Side-chain replacements in an antibody Fv directed at an HPt domain

A lone tyrosine lay among methionines, leucines and acidic residues in the largely helical site studied here. The target was an HPt domain-containing protein from Planctomycetota, and the binder an antibody Fv. Every structure and every effect on binding was computed, not measured.

Target sequence: MTATTVATGPIYSTFGDDPDMGELVDMFVGEIPDRIAALEAQFAEGDLTRLGQTAHQLKGAAGSYGFPCVTPVAARVEAAAKGNEPEDRVREALDELVAMCGRMRAGAGQ

Starting design: VH: EVQLVESGGGLVQPGGSLRLSCAASGFTRSSYVMHWVRQAPGKGLEWVASIFTINGNTYYADSVKGRFTISADTSKNTAYLQMNSLRAEDTAVYYCARNDLSSKKSLAFAYWGQGTLVTVSS VL: DIQMTQSPSSLSASVGDRVTITCRASQSIFTYLAWYQQKPGKAPKLLIYSADTLESGVPSRFSGSRSGTDFTLTISSLQPEDFATYYCQQSDLFDPEAWTFGQGTKVEIK

Predicted structure:
């Protein structure tokens, strides 16, 4: 078992150095801040339906652009929102997603 | 000159199978997203299936899930649509289409073939 | 599950008229909307991508715009060659499971 309690470093796409996919990865990463802003606004408004929809989009797309680690975290937010879980549970799931998305980077990494 | 050419259409009985091919030429990219879109006579466009060739991820419309399989052979610049358990409502012109991945701002279907007709009839 | 609602289903207009076609997304797709033209017996042709950017070779009388989840295709001065059916399409990076088309708008010349 790797005993990593908190991952804080940048996350790069598994396709970041592919000459054909790198541009799509750049577009995807570039849109993440707007998607996070949407999630935060939807949570603040109590709009769990839209929150679940936005989380569903991230869940469905992340793997195709080479960010498979995002998929389960986005799925947790979707499930919490669609299941009408208590606000503190939805907030906790959303915090994890926002933190992970903040680590995403374009490029291939070093 | 870039070109997509579909083939493999024809007349088939309900319950039958067909395999469509989409041959690409003039493209220099080895990783791409390929799509199949169909249009029933007198009707609108319906997205059917997509494949991301870099990792083989596939996506299907609910109407074809479990019956159709999209695949690609990048060494031959060819995508395929295997259609099984065909029904009358699958009768359509089938187009292949492809994104222009050289454009950072577009996942739109920039390239289209001319289509191949599939008729499912007794 | 993003649904694209396109209107009108058909319209008749005279050469020189301004024509407007609308497409509404059931939830935010940001600017990821494309417009296609299809003439009888031909494959669709991309006109506009990213809501408002003209594809190369498309006449400047075509334009696209966005207001929230409402998207508009405008033909500023209808020409005889613009007789066709027009489709919008969701092309969101974050929803590859639903690259769905609107139902289409047939533009007929009076």
């Amino acid at each position: 078992m790797t005993a990593t309690t908190v991952a804080t470093g940048p996350i790069y796409s598994t396709f970041g150095d592919d000459p054909d996919m790198g541009e799509l990865v750049d577009m995807f990463v570039g849109e993440i801040p707007d998607r996070i802003a949407a999630l935060e606004a939807q949570f603040a408004e109590g709009d769990l339906t839209r929150l679940g929809q936005t989380a569903h989009q991230l869940k469905g797309a992340a793997g195709s652009y080479g960010f498979p680690c995002v998929t389960p975290v986005a799925a947790r937010v979707e499930a919490a929102a669609k299941g009408n879980e208590p606000e503190d549970r939805v907030r906790e799931a959303l915090d994890e997603l926002v933190a992970m998305c903040g680590r995403m980077r374009a490029g291939a990494g070093q | 000159e870039v070109q997509l050419v579909e083939s493999g259409g024809g007349l088939v009985q309900p319950g039958g199978s067909l395999r469509l091919s989409c041959a690409a030429s003039g493209f220099t990219r080895s990783s791409y997203v390929m799509h199949w879109v169909r249009q029933a006579p007198g009707k609108g466009l319906e997205w059917v299936a997509s494949i991301f060739t870099i990792n083989g991820n596939t996506y299907y419309a609910d109407s074809v899930k479990g019956r159709f399989t999209i695949s690609a052979d990048t060494s031959k610049n060819t995508a395929y649509l295997q259609m099984n358990s065909l029904r009358a409502e699958d009768t359509a012109v089938y187009y292949c289409a492809r994104n222009d991945l050289s454009s950072k701002k577009s996942l739109a279907f920039a390239y289209w073939g001319q289509g191949t007709l599939v008729t499912v009839s007794s | 599950d993003i649904q694209m609602t396109q209107s009108p289903s058909s319209l008749s207009a005279s050469v020189g008229d301004r024509v407007t076609i609308t497409c509404r997304a059931s939830q935010s797709i940001f600017t990821y909307l494309a417009w296609y033209q299809q003439k009888p017996g031909k494959a669709p042709k991309l006109l506009i991508y990213s809501a408002d950017t003209l594809e190369s070779g498309v006449p400047s009388r075509f334009s696209g715009s966005r207001s929230g989840t409402d998207f508009t295709l405008t033909i500023s001065s209808l020409q005889p060659e613009d007789f066709a059916t027009y489709y919008c399409q969701q092309s969101d990076l974050f929803d590859p499971e639903a690259w769905t088309f609107g139902q289409g708008t047939k533009v007929e010349i009076k």

Numbering runs sequentially along each chain. Binder residues carry the label VH or VL, and unlabelled residues belong to the target. Initially, VH covered the loop bearing Phe15, Asp18 and Asp20, while VL lay against Phe28, Glu31 and Arg35, and both reached the tyrosine, Tyr65. Each variant was compared with the working design, the best obtained up to that point.

The variant combining VH Ser30Lys and VH Ile54Gln was predicted to perform on par with the starting design, which was retained. In CDR-H1, lysine lost the serine's side-chain hydrogen bond to Asp20 but preserved the backbone one. In CDR-H2, glutamine still lay against Phe15 and Met21, though no longer Asp18. Neither lost contact appeared essential.

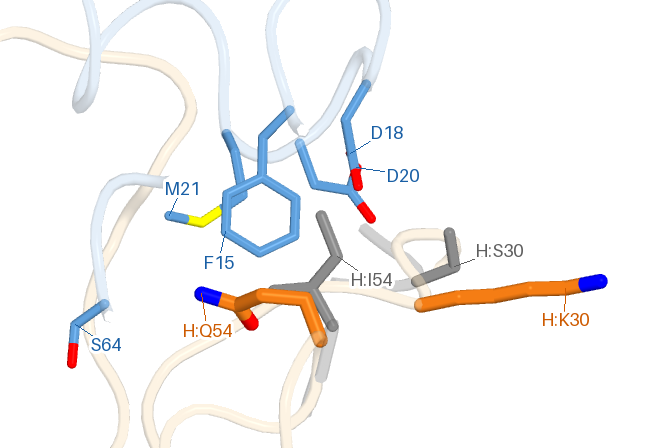
VH Ser30Lys and VH Ile54Gln near Phe15, Asp18, Asp20 and Met21, with old side chains in gray, new ones in orange and target residues in blue. Throughout, dashed lines are the polar contacts of just the one model drawn; the text follows the consensus of the predictions, so the two can differ.

When VH Ser102Lys and VL Phe94Leu were introduced, the modelled complex was tighter, and this became the working design. The CDR-L3 leucine kept the phenylalanine's contacts with Phe28, Arg35 and Leu58, exchanging Glu31 and Ile32 for Gln57. The CDR-H3 serine had only grazed Glu23, and lysine found no steady partner. These contacts did not clearly explain the gain.

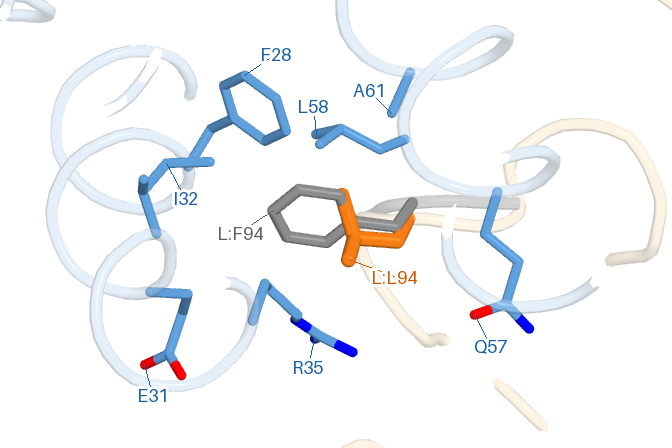
VL Phe94Leu among Phe28, Arg35, Gln57 and Leu58.

With VL Glu55Gln and VL Pro96Leu, predicted binding was stronger again, and both were carried forward. VL position 55, in CDR-L2, stayed clear of the target. Proline had by now only brushed Gly60, whereas leucine rested against Ala61, plausibly because a longer nonpolar side chain could reach this small residue. VL Asp95 also settled against Gln57, and VH Tyr59 and VH Arg29 gained hydrogen bonds to the backbones of Gly60 and Pro19, respectively.

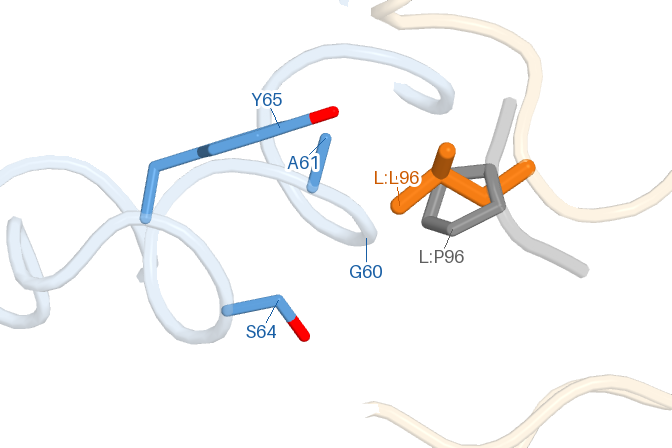
VL Pro96Leu beside Gly60 and Ala61.

Pairing VH Ser31Gly with VL Asp92Glu amounted to a predicted loss for binding, and the pair was discarded. The serine had hydrogen-bonded to Asp18 and, through its backbone, to Asp20, while glycine held neither. Glutamate failed to reproduce the aspartate's salt bridge with Arg35, suggesting that length mattered as well as charge. Either loss could have been responsible.

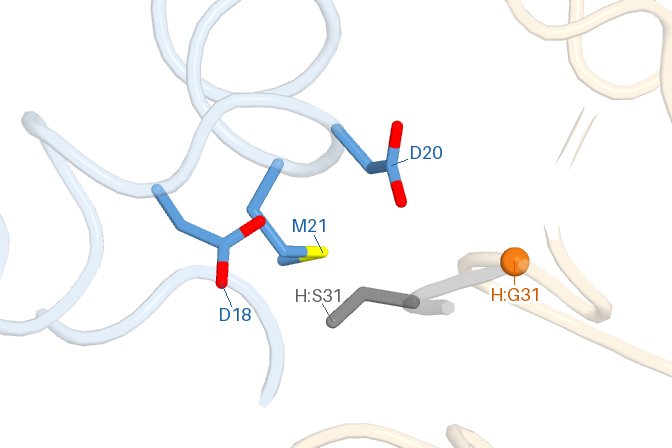
VH Ser31Gly near Asp18 and Asp20.

The variant carrying VH Ser31Ile and VH Leu107Phe also performed worse than the working design in the prediction and was set aside. Isoleucine touched Asp20 but lacked the serine's hydrogen bonds, and neighbouring VH Ser30 lost its backbone bond to Asp20. The CDR-H3 phenylalanine retained Leu24 and added Tyr65. As with glycine, removing a hydroxyl from beside the acidic loop was a plausible cost.

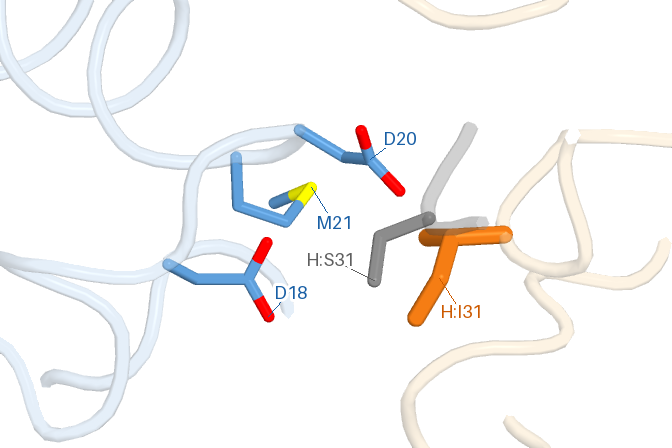
VH Ser31Ile near Asp18, Asp20 and Met21.

Once VH Asn57Asp and VL Ile29Glu were introduced, the computed complex was far tighter, and both entered the working design. The CDR-H2 asparagine had hydrogen-bonded to Ser64, and aspartate engaged that residue's backbone as well. A carboxylate is well suited to accepting bonds from both hydroxyl and amide groups. VL position 29 made no steady contact before or after, but nearby VL Tyr32 gained Met27, and VH Leu107 shifted from Leu24 to Met27. An indirect contribution from the glutamate therefore remained possible.

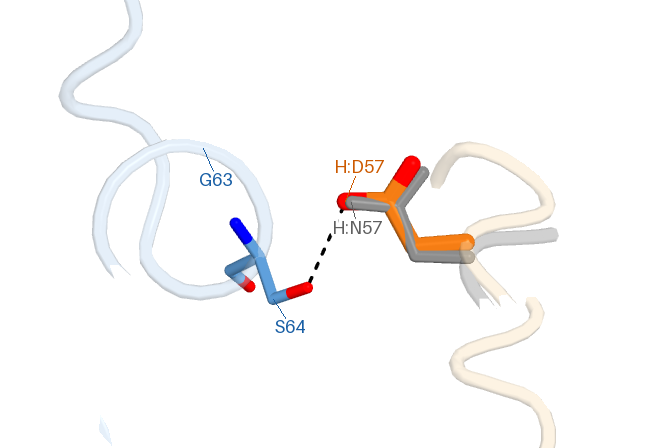
VH Asn57Asp beside Gly63 and Ser64.

In the variant with the reversions VH Lys102Ser and VL Leu94Phe, predicted binding was about as strong as in the working design, which stood. Phenylalanine added Ile32 to the leucine's contacts, while serine lost only a glancing approach to Glu23. The earlier advantage of lysine and leucine was thus not evident in this background.

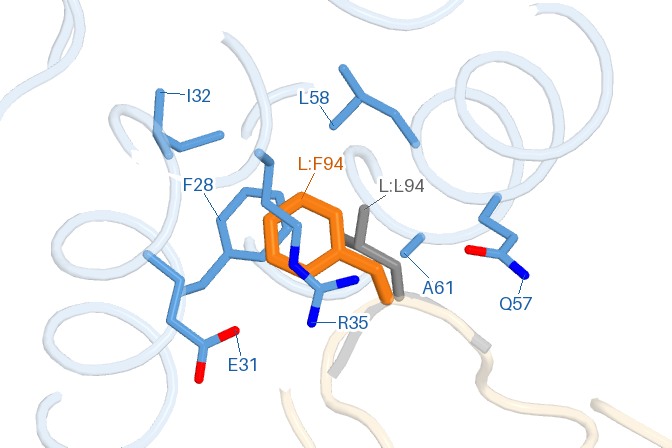
VL Leu94Phe among Phe28, Ile32, Arg35 and Leu58.

Combining VH Lys105Ser with VL Leu94Phe made little difference to predicted binding, and neither was adopted. The CDR-H3 backbone hydrogen bond to Glu23 disappeared, and phenylalanine again reached Ile32. The patch around Phe28 and Leu58 seemed to accept either hydrophobic side chain.

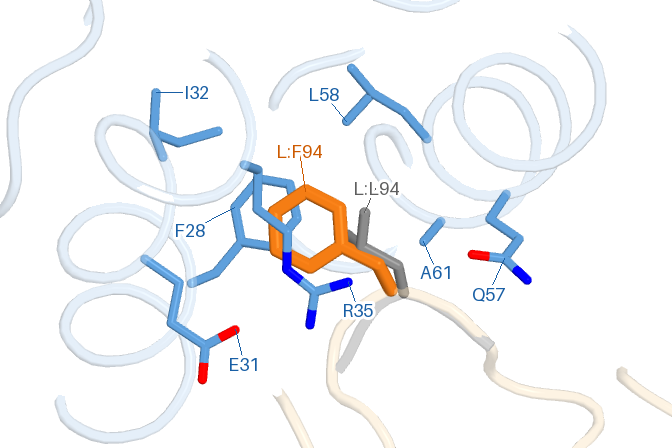
VL Leu94Phe near Phe28, Glu31, Ile32 and Leu58.

The VH Tyr59Asn and VH Lys102Arg variant was computed to perform on par with the working design and was not kept. The much shorter asparagine lost the tyrosine's hydrogen bonds to Ser64 and the Gly60 backbone, and arginine found no lasting partner. The contacts did not explain this tolerance, although VH Asp57 may have held Ser64 adequately.

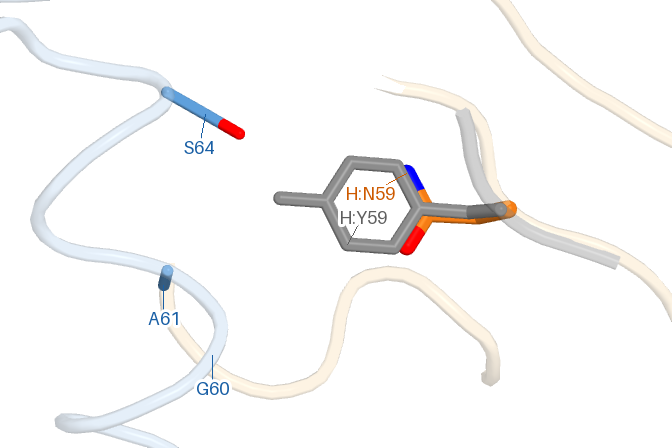
VH Tyr59Asn near Gly60, Ala61 and Ser64.

When VH Asp57Phe and VL Leu96Arg were introduced, the modelled complex was far weaker, and both were rejected. Phenylalanine lay against Gly63 and Ser64 but could not replace the aspartate's hydrogen bonds. Arginine traded the Ala61 contact for a hydrogen bond to Tyr65, and VH Tyr59 lost its bond to Gly60. Nonpolar bulk had replaced a polar anchor, and charge a nonpolar contact, so both may have contributed.

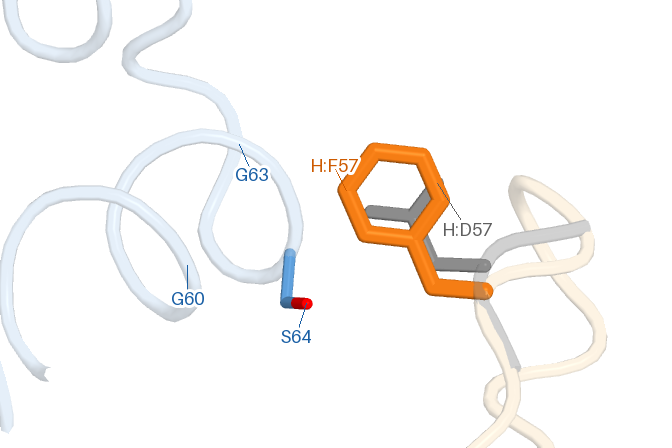
VH Asp57Phe against Gly63 and Ser64.

With VH Ser103Pro and VL Tyr32Phe, binding was predicted to be about as strong as before, leaving the working design unchanged. Proline, like serine, only skimmed Glu23. The CDR-L1 ring stayed against Met27 but, without its hydroxyl, lost the hydrogen bond and contact with Glu31. That bond appeared dispensable, perhaps because water could take its place.

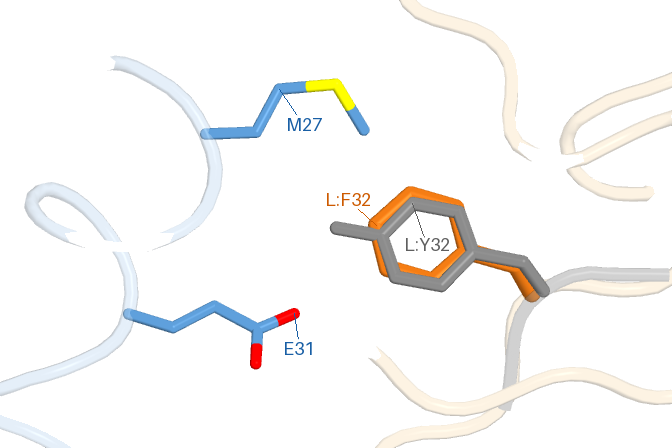
VL Tyr32Phe beside Met27 and Glu31.

Together, VH Val33Arg and VL Leu93Gly represented a large predicted loss and were discarded. Glycine preserved the backbone hydrogen bond to Tyr65 but gave up the leucine's packing against Met27, Glu31 and Tyr65. Valine had scarcely reached Leu24, whereas arginine hydrogen-bonded to Tyr65. VH Asp57 and VH Tyr59 also lost their bonds to the target backbone, suggesting that the bulky arginine or the flexible glycine had unsettled the interface.

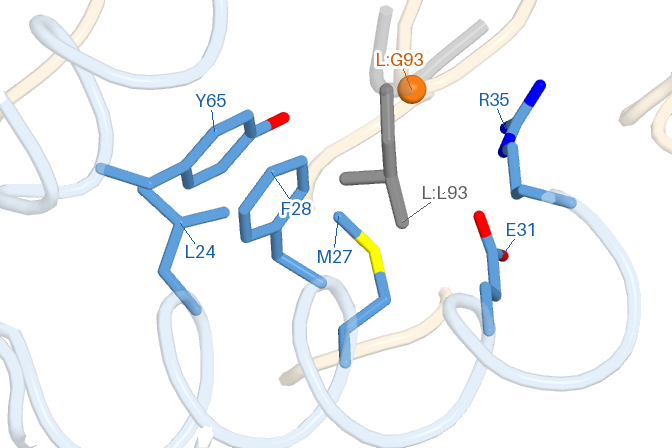
VL Leu93Gly near Met27, Glu31 and Tyr65.

The variant bearing VH Arg29Val and VL Leu93Ala performed on par with the working design in the model, and was not retained. Alanine shed the same packing as glycine and likewise kept the backbone bond to Tyr65. Valine lost the arginine's contact with Asp20, which VH Tyr32 now engaged. Lost leucine packing alone was therefore unlikely to explain the preceding result.

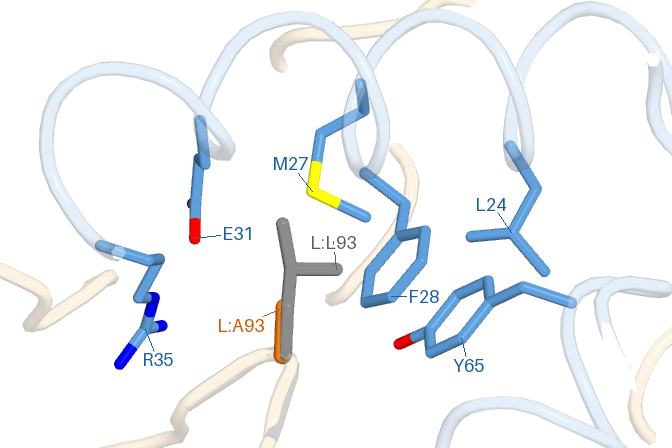
VL Leu93Ala near Met27, Phe28 and Tyr65.

When VH Leu101Ala and VH Leu107Gly were introduced, the computed complex was weaker, and the pair was dropped. The first leucine had covered Asp20 and Leu24, and the second Met27. Their replacements only brushed Glu23 and Met27, respectively, presumably leaving the nonpolar face of this helix less well buried.

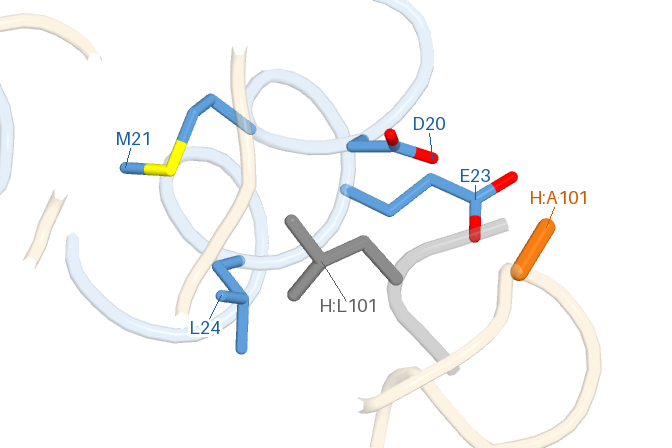
VH Leu101Ala near Asp20, Glu23 and Leu24.

In the VL Phe30Asp and VL Leu93Ile variant, predicted binding was weaker than in the working design, which was again retained. Isoleucine preserved the leucine's contacts and added Phe28. The CDR-L1 phenylalanine had rested against Asp34 and Arg35, whereas aspartate placed a negative charge close to Glu31 and Asp34. Repulsion and lost ring packing were the likelier causes.

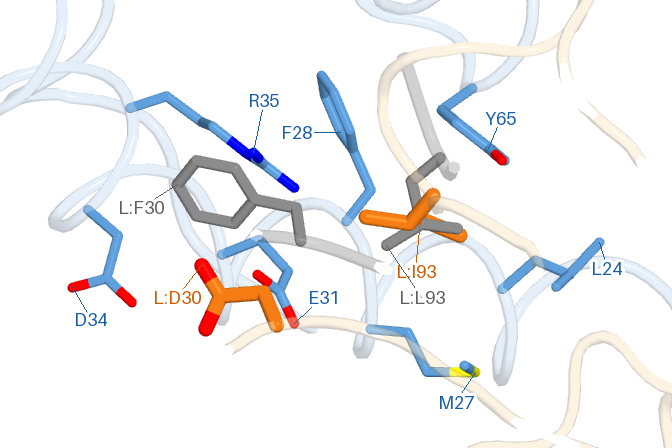
VL Phe30Asp and VL Leu93Ile near Phe28, Glu31, Asp34 and Arg35.

The combination of VH Tyr59Leu and VH Leu101Arg was a large loss for predicted binding and was rejected. Leucine made none of the tyrosine's hydrogen bonds, while arginine touched Asp20 without forming a salt bridge and abandoned Leu24. VH Asp57 also lost its bond to the Ser64 backbone. Since asparagine at VH position 59 had been tolerated, the arginine was the stronger suspect, although it was not tested alone.

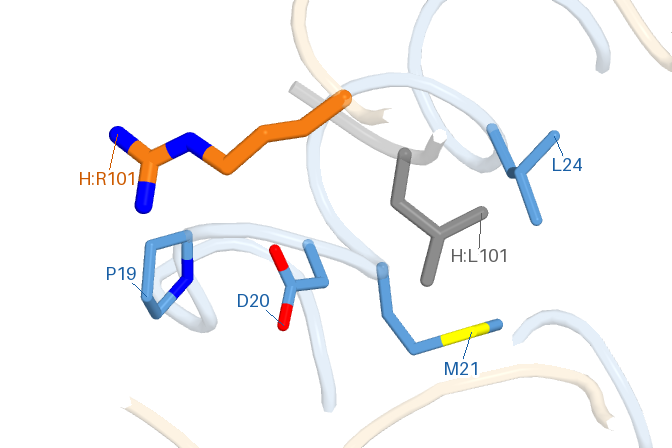
VH Leu101Arg near Asp20, Met21 and Leu24.

The best design overall carried VH Asn57Asp and VH Ser102Lys, together with VL Ile29Glu, VL Glu55Gln, VL Phe94Leu and VL Pro96Leu. It was predicted to bind far better than the starting design, with a confidently modelled interface.

Final design: VH: EVQLVESGGGLVQPGGSLRLSCAASGFTRSSYVMHWVRQAPGKGLEWVASIFTINGDTYYADSVKGRFTISADTSKNTAYLQMNSLRAEDTAVYYCARNDLKSKKSLAFAYWGQGTLVTVSS VL: DIQMTQSPSSLSASVGDRVTITCRASQSEFTYLAWYQQKPGKAPKLLIYSADTLQSGVPSRFSGSRSGTDFTLTISSLQPEDFATYYCQQSDLLDLEAWTFGQGTKVEIK

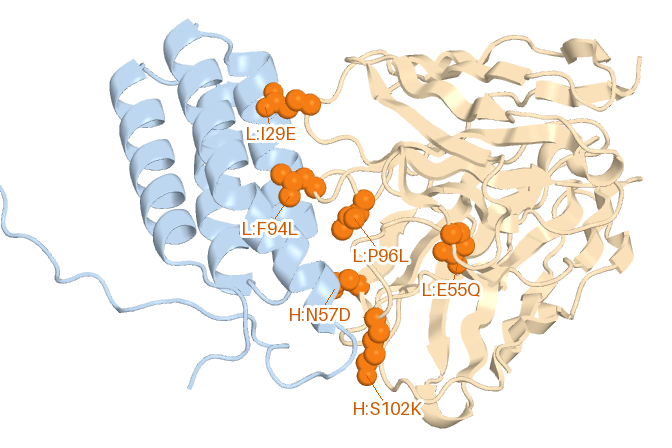
The whole final complex, with the target in pale blue, the binder in pale orange and side chains that differ from the start as orange spheres.

Because replacements were made in pairs, individual preferences remained inferences. The predictions favoured short polar anchors: aspartate at VH 57 for Ser64, serine at VH 31 for Asp18 and Asp20, and aspartate at VL 92 for Arg35. They also favoured nonpolar cover, with leucines at VH 101 and VH 107 over Leu24 and Met27, leucine at VL 96 against Ala61, leucine or phenylalanine at VL 94 against Phe28 and Leu58, and phenylalanine at VL 30. VL 93 held Tyr65 through its backbone and tolerated alanine, while VH 102, VH 103 and VH 105 appeared permissive. The predictions argued against stripping the anchors, shrinking both CDR-H3 leucines, placing negative charge at VL 30 beside Glu31 and Asp34, or introducing arginine at VH 33, VH 101 or VL 96, near the nonpolar centre of the site.